The starting design was a nanobody modelled against a mostly helical surface of a fungal kinesin light chain. All structures and outcomes here were computed, not measured.

Target sequence: MGNLASTYRNQGRWKEAEALEVQVMETRKRMLGEEHPDTLASMNNLAFTWKGIGRDGDALGLLQTCFDLQQQVLGEAHPSTVSTLSALEAWLEENEQPVV

Starting nanobody: QVQLVETGGGLVQPGGSLRLSCTASGFTLRLSVMYWVRQAPGKGLEWLSEISPVRNTTSYADSVKGRFTISRDNAKNTLYLQMNSLQPDDTAVYFCAKGGYDVLLGRNVMAYWGQGTQVTVSS

The two are predicted to dock like this:
């Protein structure tokens, strides 16, 4: 299910990816808990899907929450934590740039 | 582990000023939505102010707008509330809180809280 959603995102099929990723994330949260690394990966996937469909505010909020949990659970040096930080910083810089 | 510790409360005369500090650890302050909230004696919680990581945009409740200023120093991992023109009805326990995004509610909520610091405005 997660691999299918990733395939949809790579094909630009954001709405289909969103439907699967919400289902996967909620299932993992229920079965494994909110702090489980697989649940955090699902949060990350959903945030990128929301970014792709133009829900920038929601995407930023979810990715920031994912980052906080990654710091606590995986640590600051973990590749997933570092990757999420890079995305957050890029998304925040998009909002800081003046539009000419 | 997210920890928030408020300091800087105390007794002040009407018209006075205080600066509250909230020392943060266990998360990255500059990337977080942060809040100040107070609880007056015998009353519910009152949201006062918010600072967003998006351009450090701030917002305030009408009751404190123009008198209170939220800010943060990311190098010191510290959130501030500068309170001016204090009046007796500003007497309360003041809390800082850290946001978290709730997918089901579709918004940030105040997910982590400090222990609070007492502010008393009295002659």
């Amino acid at each position: 299910m997660g691999n299918l959603a990733s395939t949809y995102r790579n094909q630009g099929r954001w709405k289909e990816a969103e439907a699967l990723e919400v289902q996967v994330m909620e299932t993992r949260k229920r079965m494994l808990g909110e702090e489980h690394p697989d649940t955090l990966a699902s949060m990350n996937n959903l945030a990128f899907t929301w970014k792709g469909i133009g829900r920038d505010g929601d995407a930023l909020g979810l990715l920031q929450t994912c980052f906080d949990l990654q710091q606590q659970v995986l640590g600051e040096a973990h590749p997933s934590t570092v990757s999420t930080l890079s995305a957050l910083e890029a998304w925040l810089e998009e909002n800081e740039q003046p539009v000419v | 582990q997210v920890q928030l510790v408020e300091t800087g409360g105390g007794l002040v005369q009407p018209g006075g000023s205080l600066r509250l500090s909230c020392t943060a650890s266990g998360f990255t302050l500059r990337l977080s939505v942060m809040y100040w909230v107070r609880q007056a004696p015998g009353k519910g919680l009152e949201w006062l102010s918010e600072i967003s990581p998006v351009r450090n945009t701030t917002s305030y409740a009408d009751s404190v707008k123009g008198r209170f200023t939220i800010s943060r120093d990311n190098a010191k991992n510290t959130l501030y509330l500068q309170m001016n023109s204090l009046q007796p009805d500003d007497t309360a326990v003041y809390f800082c809180a850290k946001g978290g995004y709730d997918v089901l509610l579709g918004r940030n909520v105040m997910a982590y809280w400090g222990q609070g610091t007492q502010v008393t405005v009295s002659s």

Numbering runs sequentially along each chain, not by an antibody scheme. The binder's CDR1 met target Phe67, Gln71 and Glu89, while CDR2 lay against target Leu92, Asn95 and Glu96. In CDR3, Tyr101 and Val103 shared a hydrophobic patch around target Trp50 and Leu62, and Lys98 paired with target Asp68. Each mutant was made from the best design so far, called the template.

## Positions 31 and 105

The first mutant put phenylalanine in place of Leu31, which rested on target Phe67, and tyrosine in place of Leu105, which had no regular partner. With these mutations, the binder was expected to bind far less tightly. No reliable pose emerged, though either ring may have been too bulky.

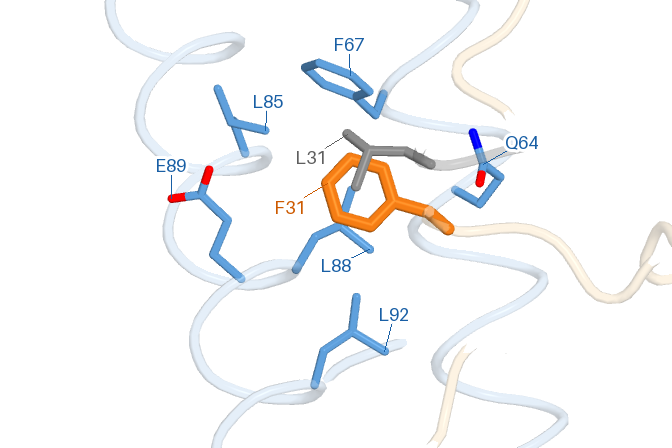
Phenylalanine (orange) in place of Leu31 (gray), with target residues including Phe67 and Leu88 in blue. Throughout, dashed lines are the polar contacts of just the one model drawn; the discussion ignores those that don't recur across predictions.

## Positions 99 and 101

Valine went in place of Gly99, which lacked lasting contacts, and leucine in place of Tyr101, which lay against target Trp50, Asp58, Gly61 and Leu62. Adding them was predicted to make binding much weaker. The binder's placement became uncertain, perhaps because leucine could not reproduce tyrosine's hydrogen bond to target Asp58.

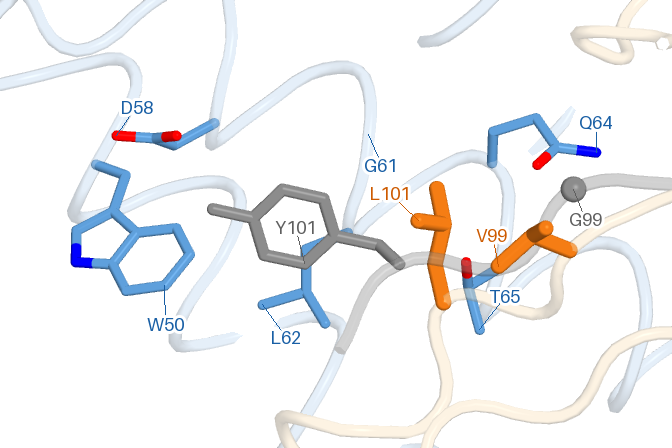
Leucine in place of Tyr101 and valine in place of Gly99, laid onto the template's pose near target Trp50, Asp58 and Thr65.

## Positions 32 and 101

This mutant had threonine in place of Ser32, which grazed target Gln64, and histidine in place of Tyr101 on the hydrophobic patch. It behaved in the model as a severely compromised binder, with no dependable pose. The smaller, more polar histidine may have covered the patch poorly.

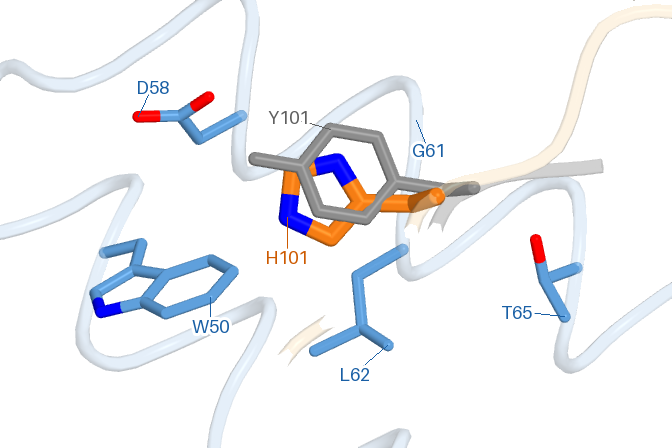
Histidine in place of Tyr101, with target Trp50, Asp58 and Leu62.

## Positions 31 and 32

Glutamine in place of Leu31 and asparagine in place of Ser32 changed the residues facing target Phe67 and Gln64. In the template, they shifted predicted binding sharply for the worse. Contacts could not be assigned, but an amide would plausibly suit the target's phenyl ring less than leucine did.

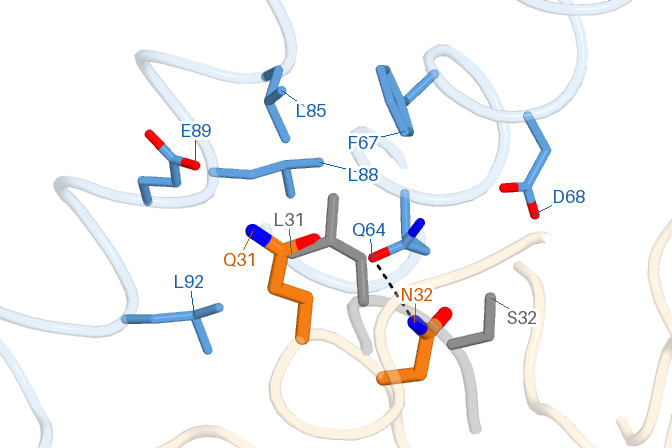
Glutamine in place of Leu31 and asparagine in place of Ser32, with target Gln64, Phe67 and Asp68.

## Positions 30 and 53

Tyrosine went in place of Arg30, which formed a salt bridge with target Glu89, and serine in place of Pro53, which leaned on target Leu92. The pair amounted to a major downgrade in computed binding. The pose was unresolved; losing both a charge pair and a nonpolar contact was a possible cause.

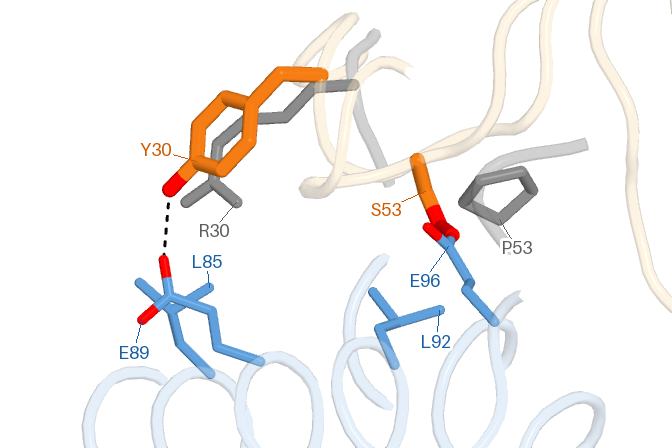
Serine in place of Pro53 and tyrosine in place of Arg30, with target Glu89 and Leu92.

## Positions 26 and 31

Next came arginine in place of Gly26, which skimmed target Gln72, and asparagine in place of Leu31, the partner of target Phe67. Against the template, predicted binding was far weaker, with no trustworthy pose. Asparagine may have sacrificed hydrophobic packing, or the loop may have needed glycine's flexibility.

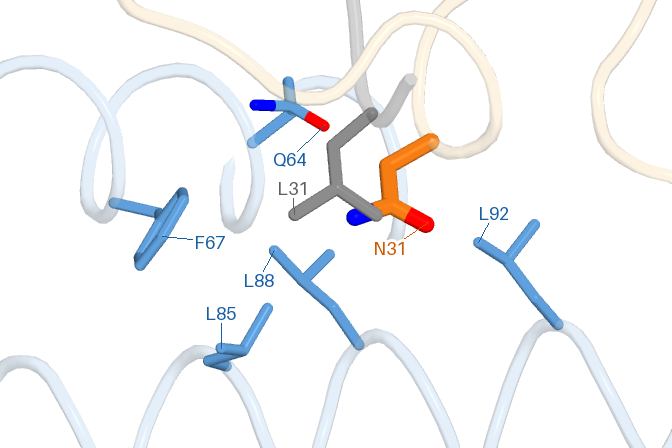
Asparagine in place of Leu31, with target Phe67, Leu85 and Leu88.

## Positions 27 and 106

Tyrosine went in place of Phe27, which brushed target Asp68 and Gln71, and aspartate in place of Gly106, which just reached target Asp58. With both, the binder was expected to bind much less tightly. Its position was uncertain, but repulsion between the new carboxylate and target Asp58 seemed plausible.

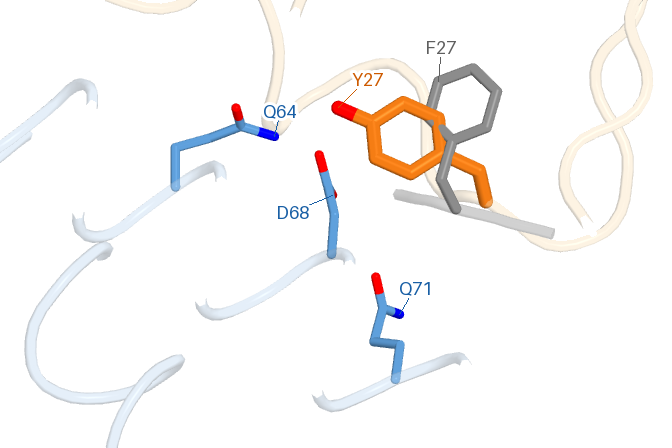
Tyrosine in place of Phe27, laid onto the template's pose near target Gln64, Asp68 and Gln71.

## Positions 26 and 104

Arginine in place of Gly26, beside target Gln72, returned with phenylalanine in place of Leu104, which lay against target Glu26. Adding these was predicted to weaken binding greatly. No clear pose remained to show whether a stiffer CDR1 or a bulkier CDR3 mattered more.

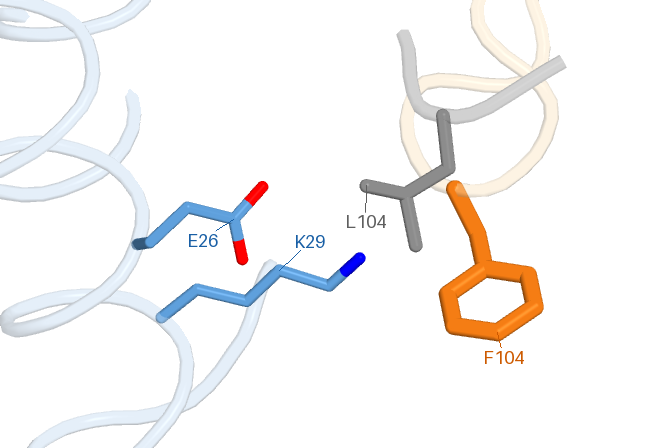
Phenylalanine in place of Leu104, with target Glu26 and Lys29.

## Positions 29 and 100

This mutant had phenylalanine in place of Leu29, which lacked a regular partner, and lysine in place of Gly100, which grazed target Thr65. It behaved in the model as an improved binder and became the template.

Lys100 formed a salt bridge with target Glu34 and lay along target Thr65, while Phe29 made no lasting contact. Binder Thr28 also gained packing against target Phe67, and binder Val103 against target Leu46. The new charge pair was a likely contributor, although Phe29 could have helped by shaping CDR1.

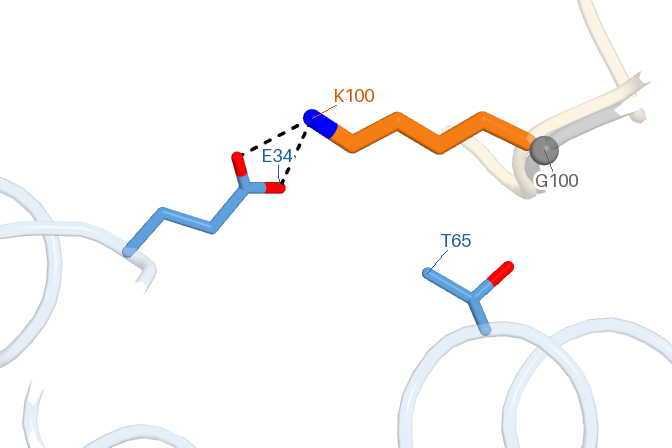
Lysine in place of Gly100, with target Glu34 and Thr65.

## Positions 31 and 104

Tryptophan went in place of both Leu31 and Leu104. The former touched target Phe67 and made a backbone hydrogen bond to target Gln64; the latter met target Glu26. In the template, the pair shifted computed binding very unfavorably. No credible pose resulted, possibly because one or both indoles lacked room.

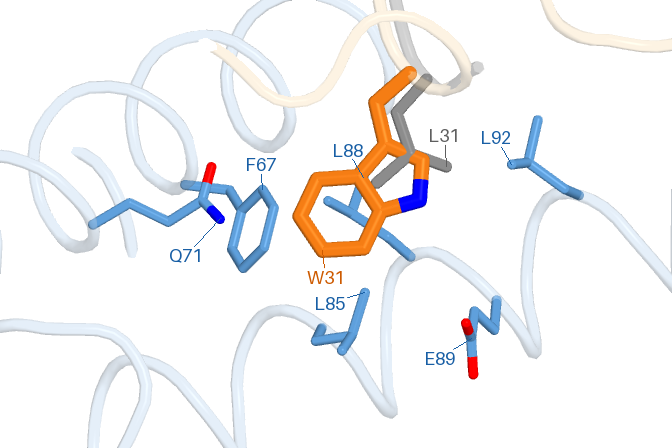
Tryptophan in place of Leu31, laid onto the template's pose near target Phe67, Leu85 and Leu88.

## Positions 32 and 54

Tyrosine went in place of Ser32, by now without a steady contact, and leucine in place of Val54, which rested on target Asn95. Together they were a steep downgrade in predicted binding. The pose was unreliable, and crowding by either larger side chain was only a guess.

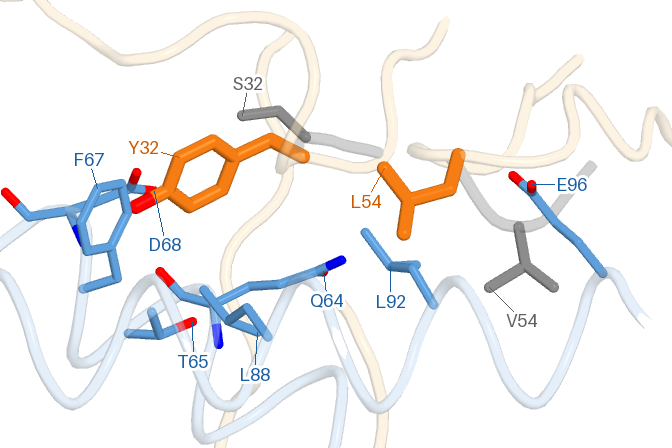
Leucine in place of Val54 and tyrosine in place of Ser32, laid onto the template's pose near target Gln64, Phe67 and Leu92.

## Positions 101 and 104

Leucine in place of Tyr101, on the target's Trp50 patch, came with asparagine in place of Leu104, beside target Glu26. Compared with the template, modelled binding was much weaker. The binder found no settled position, consistent with a need for tyrosine's ring and hydroxyl, though asparagine may have contributed.

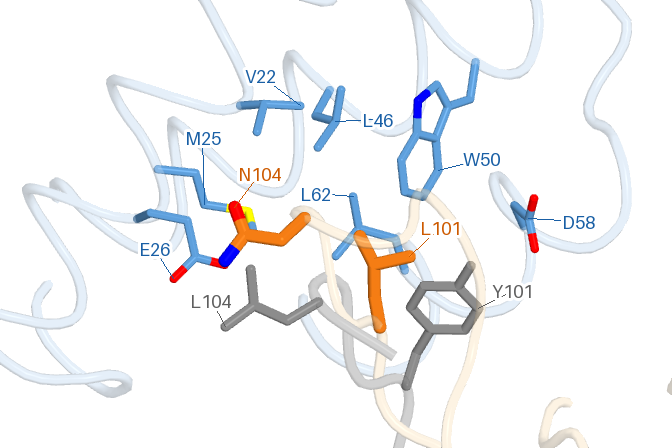
Leucine in place of Tyr101 and asparagine in place of Leu104, with target Glu26, Trp50 and Asp58.

## Positions 54 and 100

Phenylalanine went in place of Val54, next to target Asn95, and leucine in place of Lys100, which engaged target Glu34 and Thr65. With these, the binder was expected to hold far less tightly. Its contacts were unresolved, but leucine could not keep the salt bridge, and the ring may have crowded CDR2.

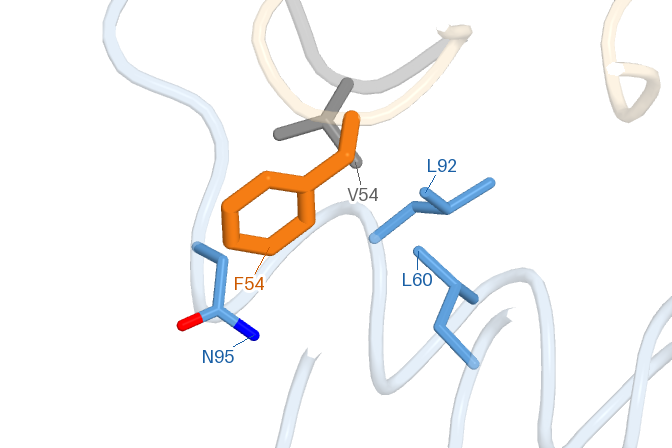
Phenylalanine in place of Val54, with target Leu60, Leu92 and Asn95.

## Positions 57 and 99

Serine in place of Thr57 and alanine in place of Gly99 altered two residues without persistent target contacts. Adding them was predicted to tighten binding, and both were carried forward. Neither new residue gained a partner, so contacts did not explain the result. Alanine might have steadied CDR3 while adding less bulk than the earlier valine.

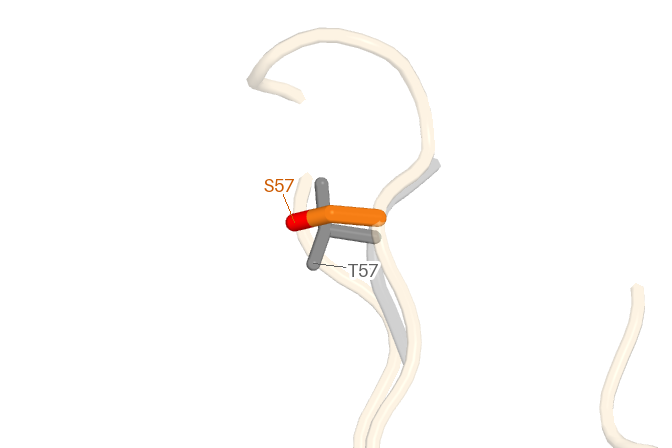
Serine in place of Thr57, with no target residue near enough to draw.

## Positions 27 and 109

Tyrosine went in place of Phe27, which brushed target Asp68, and isoleucine in place of Val109, which had no regular partner. The mutant behaved as an improved binder in the prediction and became the template.

Tyr27 only skimmed target Asp68 and Gln71, and Ile109 made no lasting contact, leaving the gain unexplained. Tolerance of Tyr27 here cast suspicion on Asp106 in the earlier pairing, although the template had since changed.

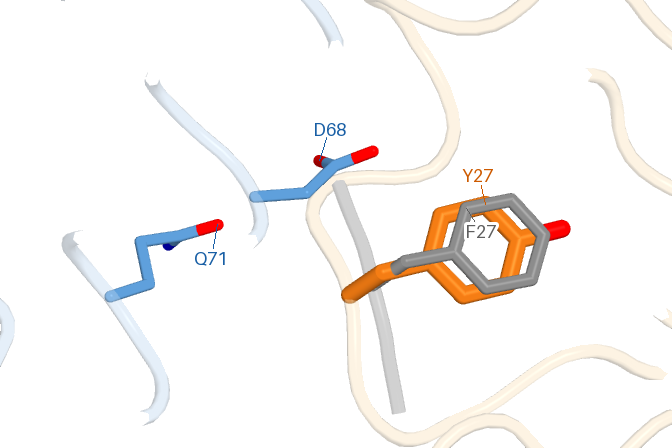
Tyrosine in place of Phe27, with target Asp68 and Gln71.

## Positions 54 and 100 again

Isoleucine in place of Val54, against target Asn95, accompanied glycine in place of Lys100, the partner of target Glu34 and Thr65. Placed in the template, they moved predicted binding far in the unfavorable direction. No firm pose emerged; removing the lysine's charge may have hurt, as may the larger isoleucine.

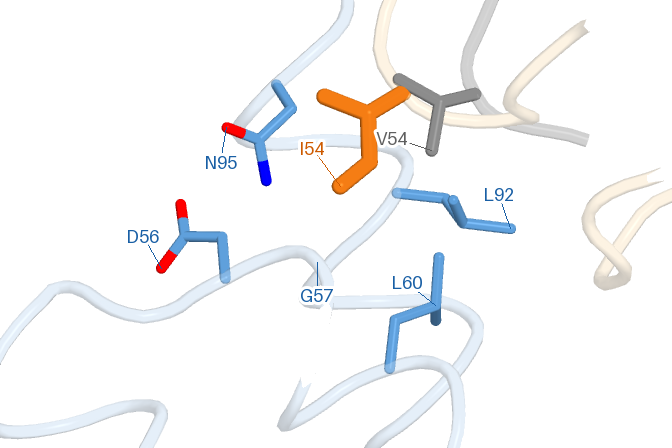
Isoleucine in place of Val54, with target Asp56, Leu60, Leu92 and Asn95.

## Positions 54 and 104

Isoleucine in place of Val54, beside target Asn95, was paired with serine in place of Leu104, which rested on target Glu26. This was a large downgrade in computed binding.

Ile54 touched target Leu60 as well as Asn95, but Ser104 scarcely reached target Glu26, and binder Val103 lost its contact with target Leu46. The short, polar serine may have loosened CDR3, though a cost from isoleucine could not be excluded.

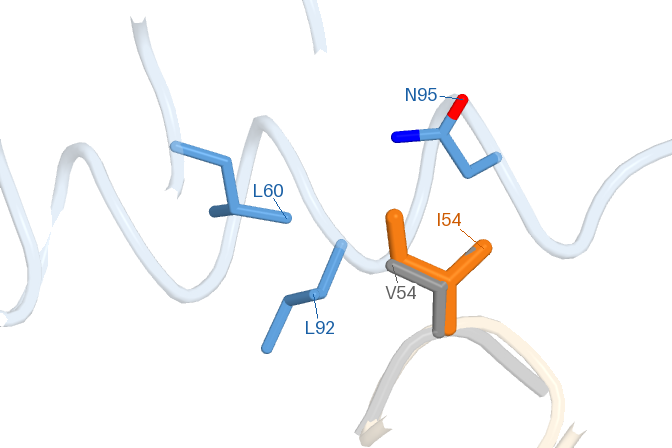
Isoleucine in place of Val54, with target Leu60, Leu92 and Asn95.

## The best design

The best design carried Tyr27, Phe29, Ser57, Ala99, Lys100 and Ile109. It was predicted to bind far better than the start, with moderate confidence in the modelled interface.

Final sequence: QVQLVETGGGLVQPGGSLRLSCTASGYTFRLSVMYWVRQAPGKGLEWLSEISPVRNSTSYADSVKGRFTISRDNAKNTLYLQMNSLQPDDTAVYFCAKAKYDVLLGRNIMAYWGQGTQVTVSS

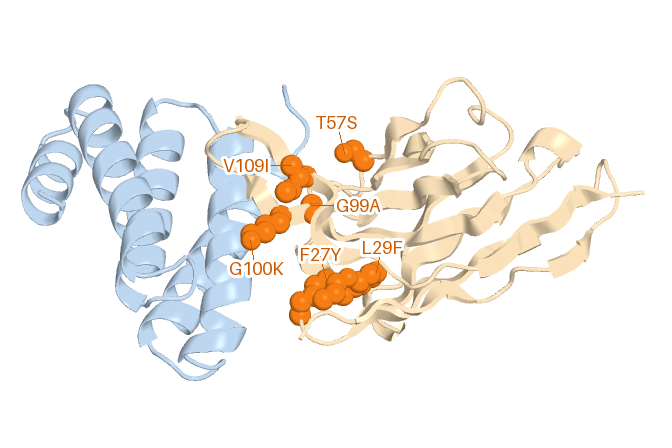
The whole final complex, with the target pale blue, the binder pale orange and side chains differing from the start as orange spheres.

## What the predictions favored

The predictions favored hydrophobic packing supported by positive charges. In CDR3, that meant tyrosine at 101, covering target Trp50 and Leu62 and hydrogen bonding to target Asp58, with aliphatic Val103 and Leu104 nearby. Elsewhere, modest nonpolar side chains suited the surface: binder Leu31, Pro53 and Val54 lay against target Phe67, Leu92 and Asn95, respectively. Binder Arg30, Lys98 and Lys100 matched target Glu89, Asp68 and Glu34, while binder Thr28 and Arg55 hydrogen bonded to target Gln71 and the backbone of target Asn95.

Mutations always came in pairs, so no single effect was isolated. Still, every mutant that replaced an established contact residue was predicted to bind far worse. The predictions argued against enlarging binder positions 31, 54 or 104, making 31 or 104 polar, giving up Tyr101 or a salt bridge, and possibly placing an acid near target Asp58. They favored keeping those contacts, making conservative changes around them and offering a lysine to target Glu34.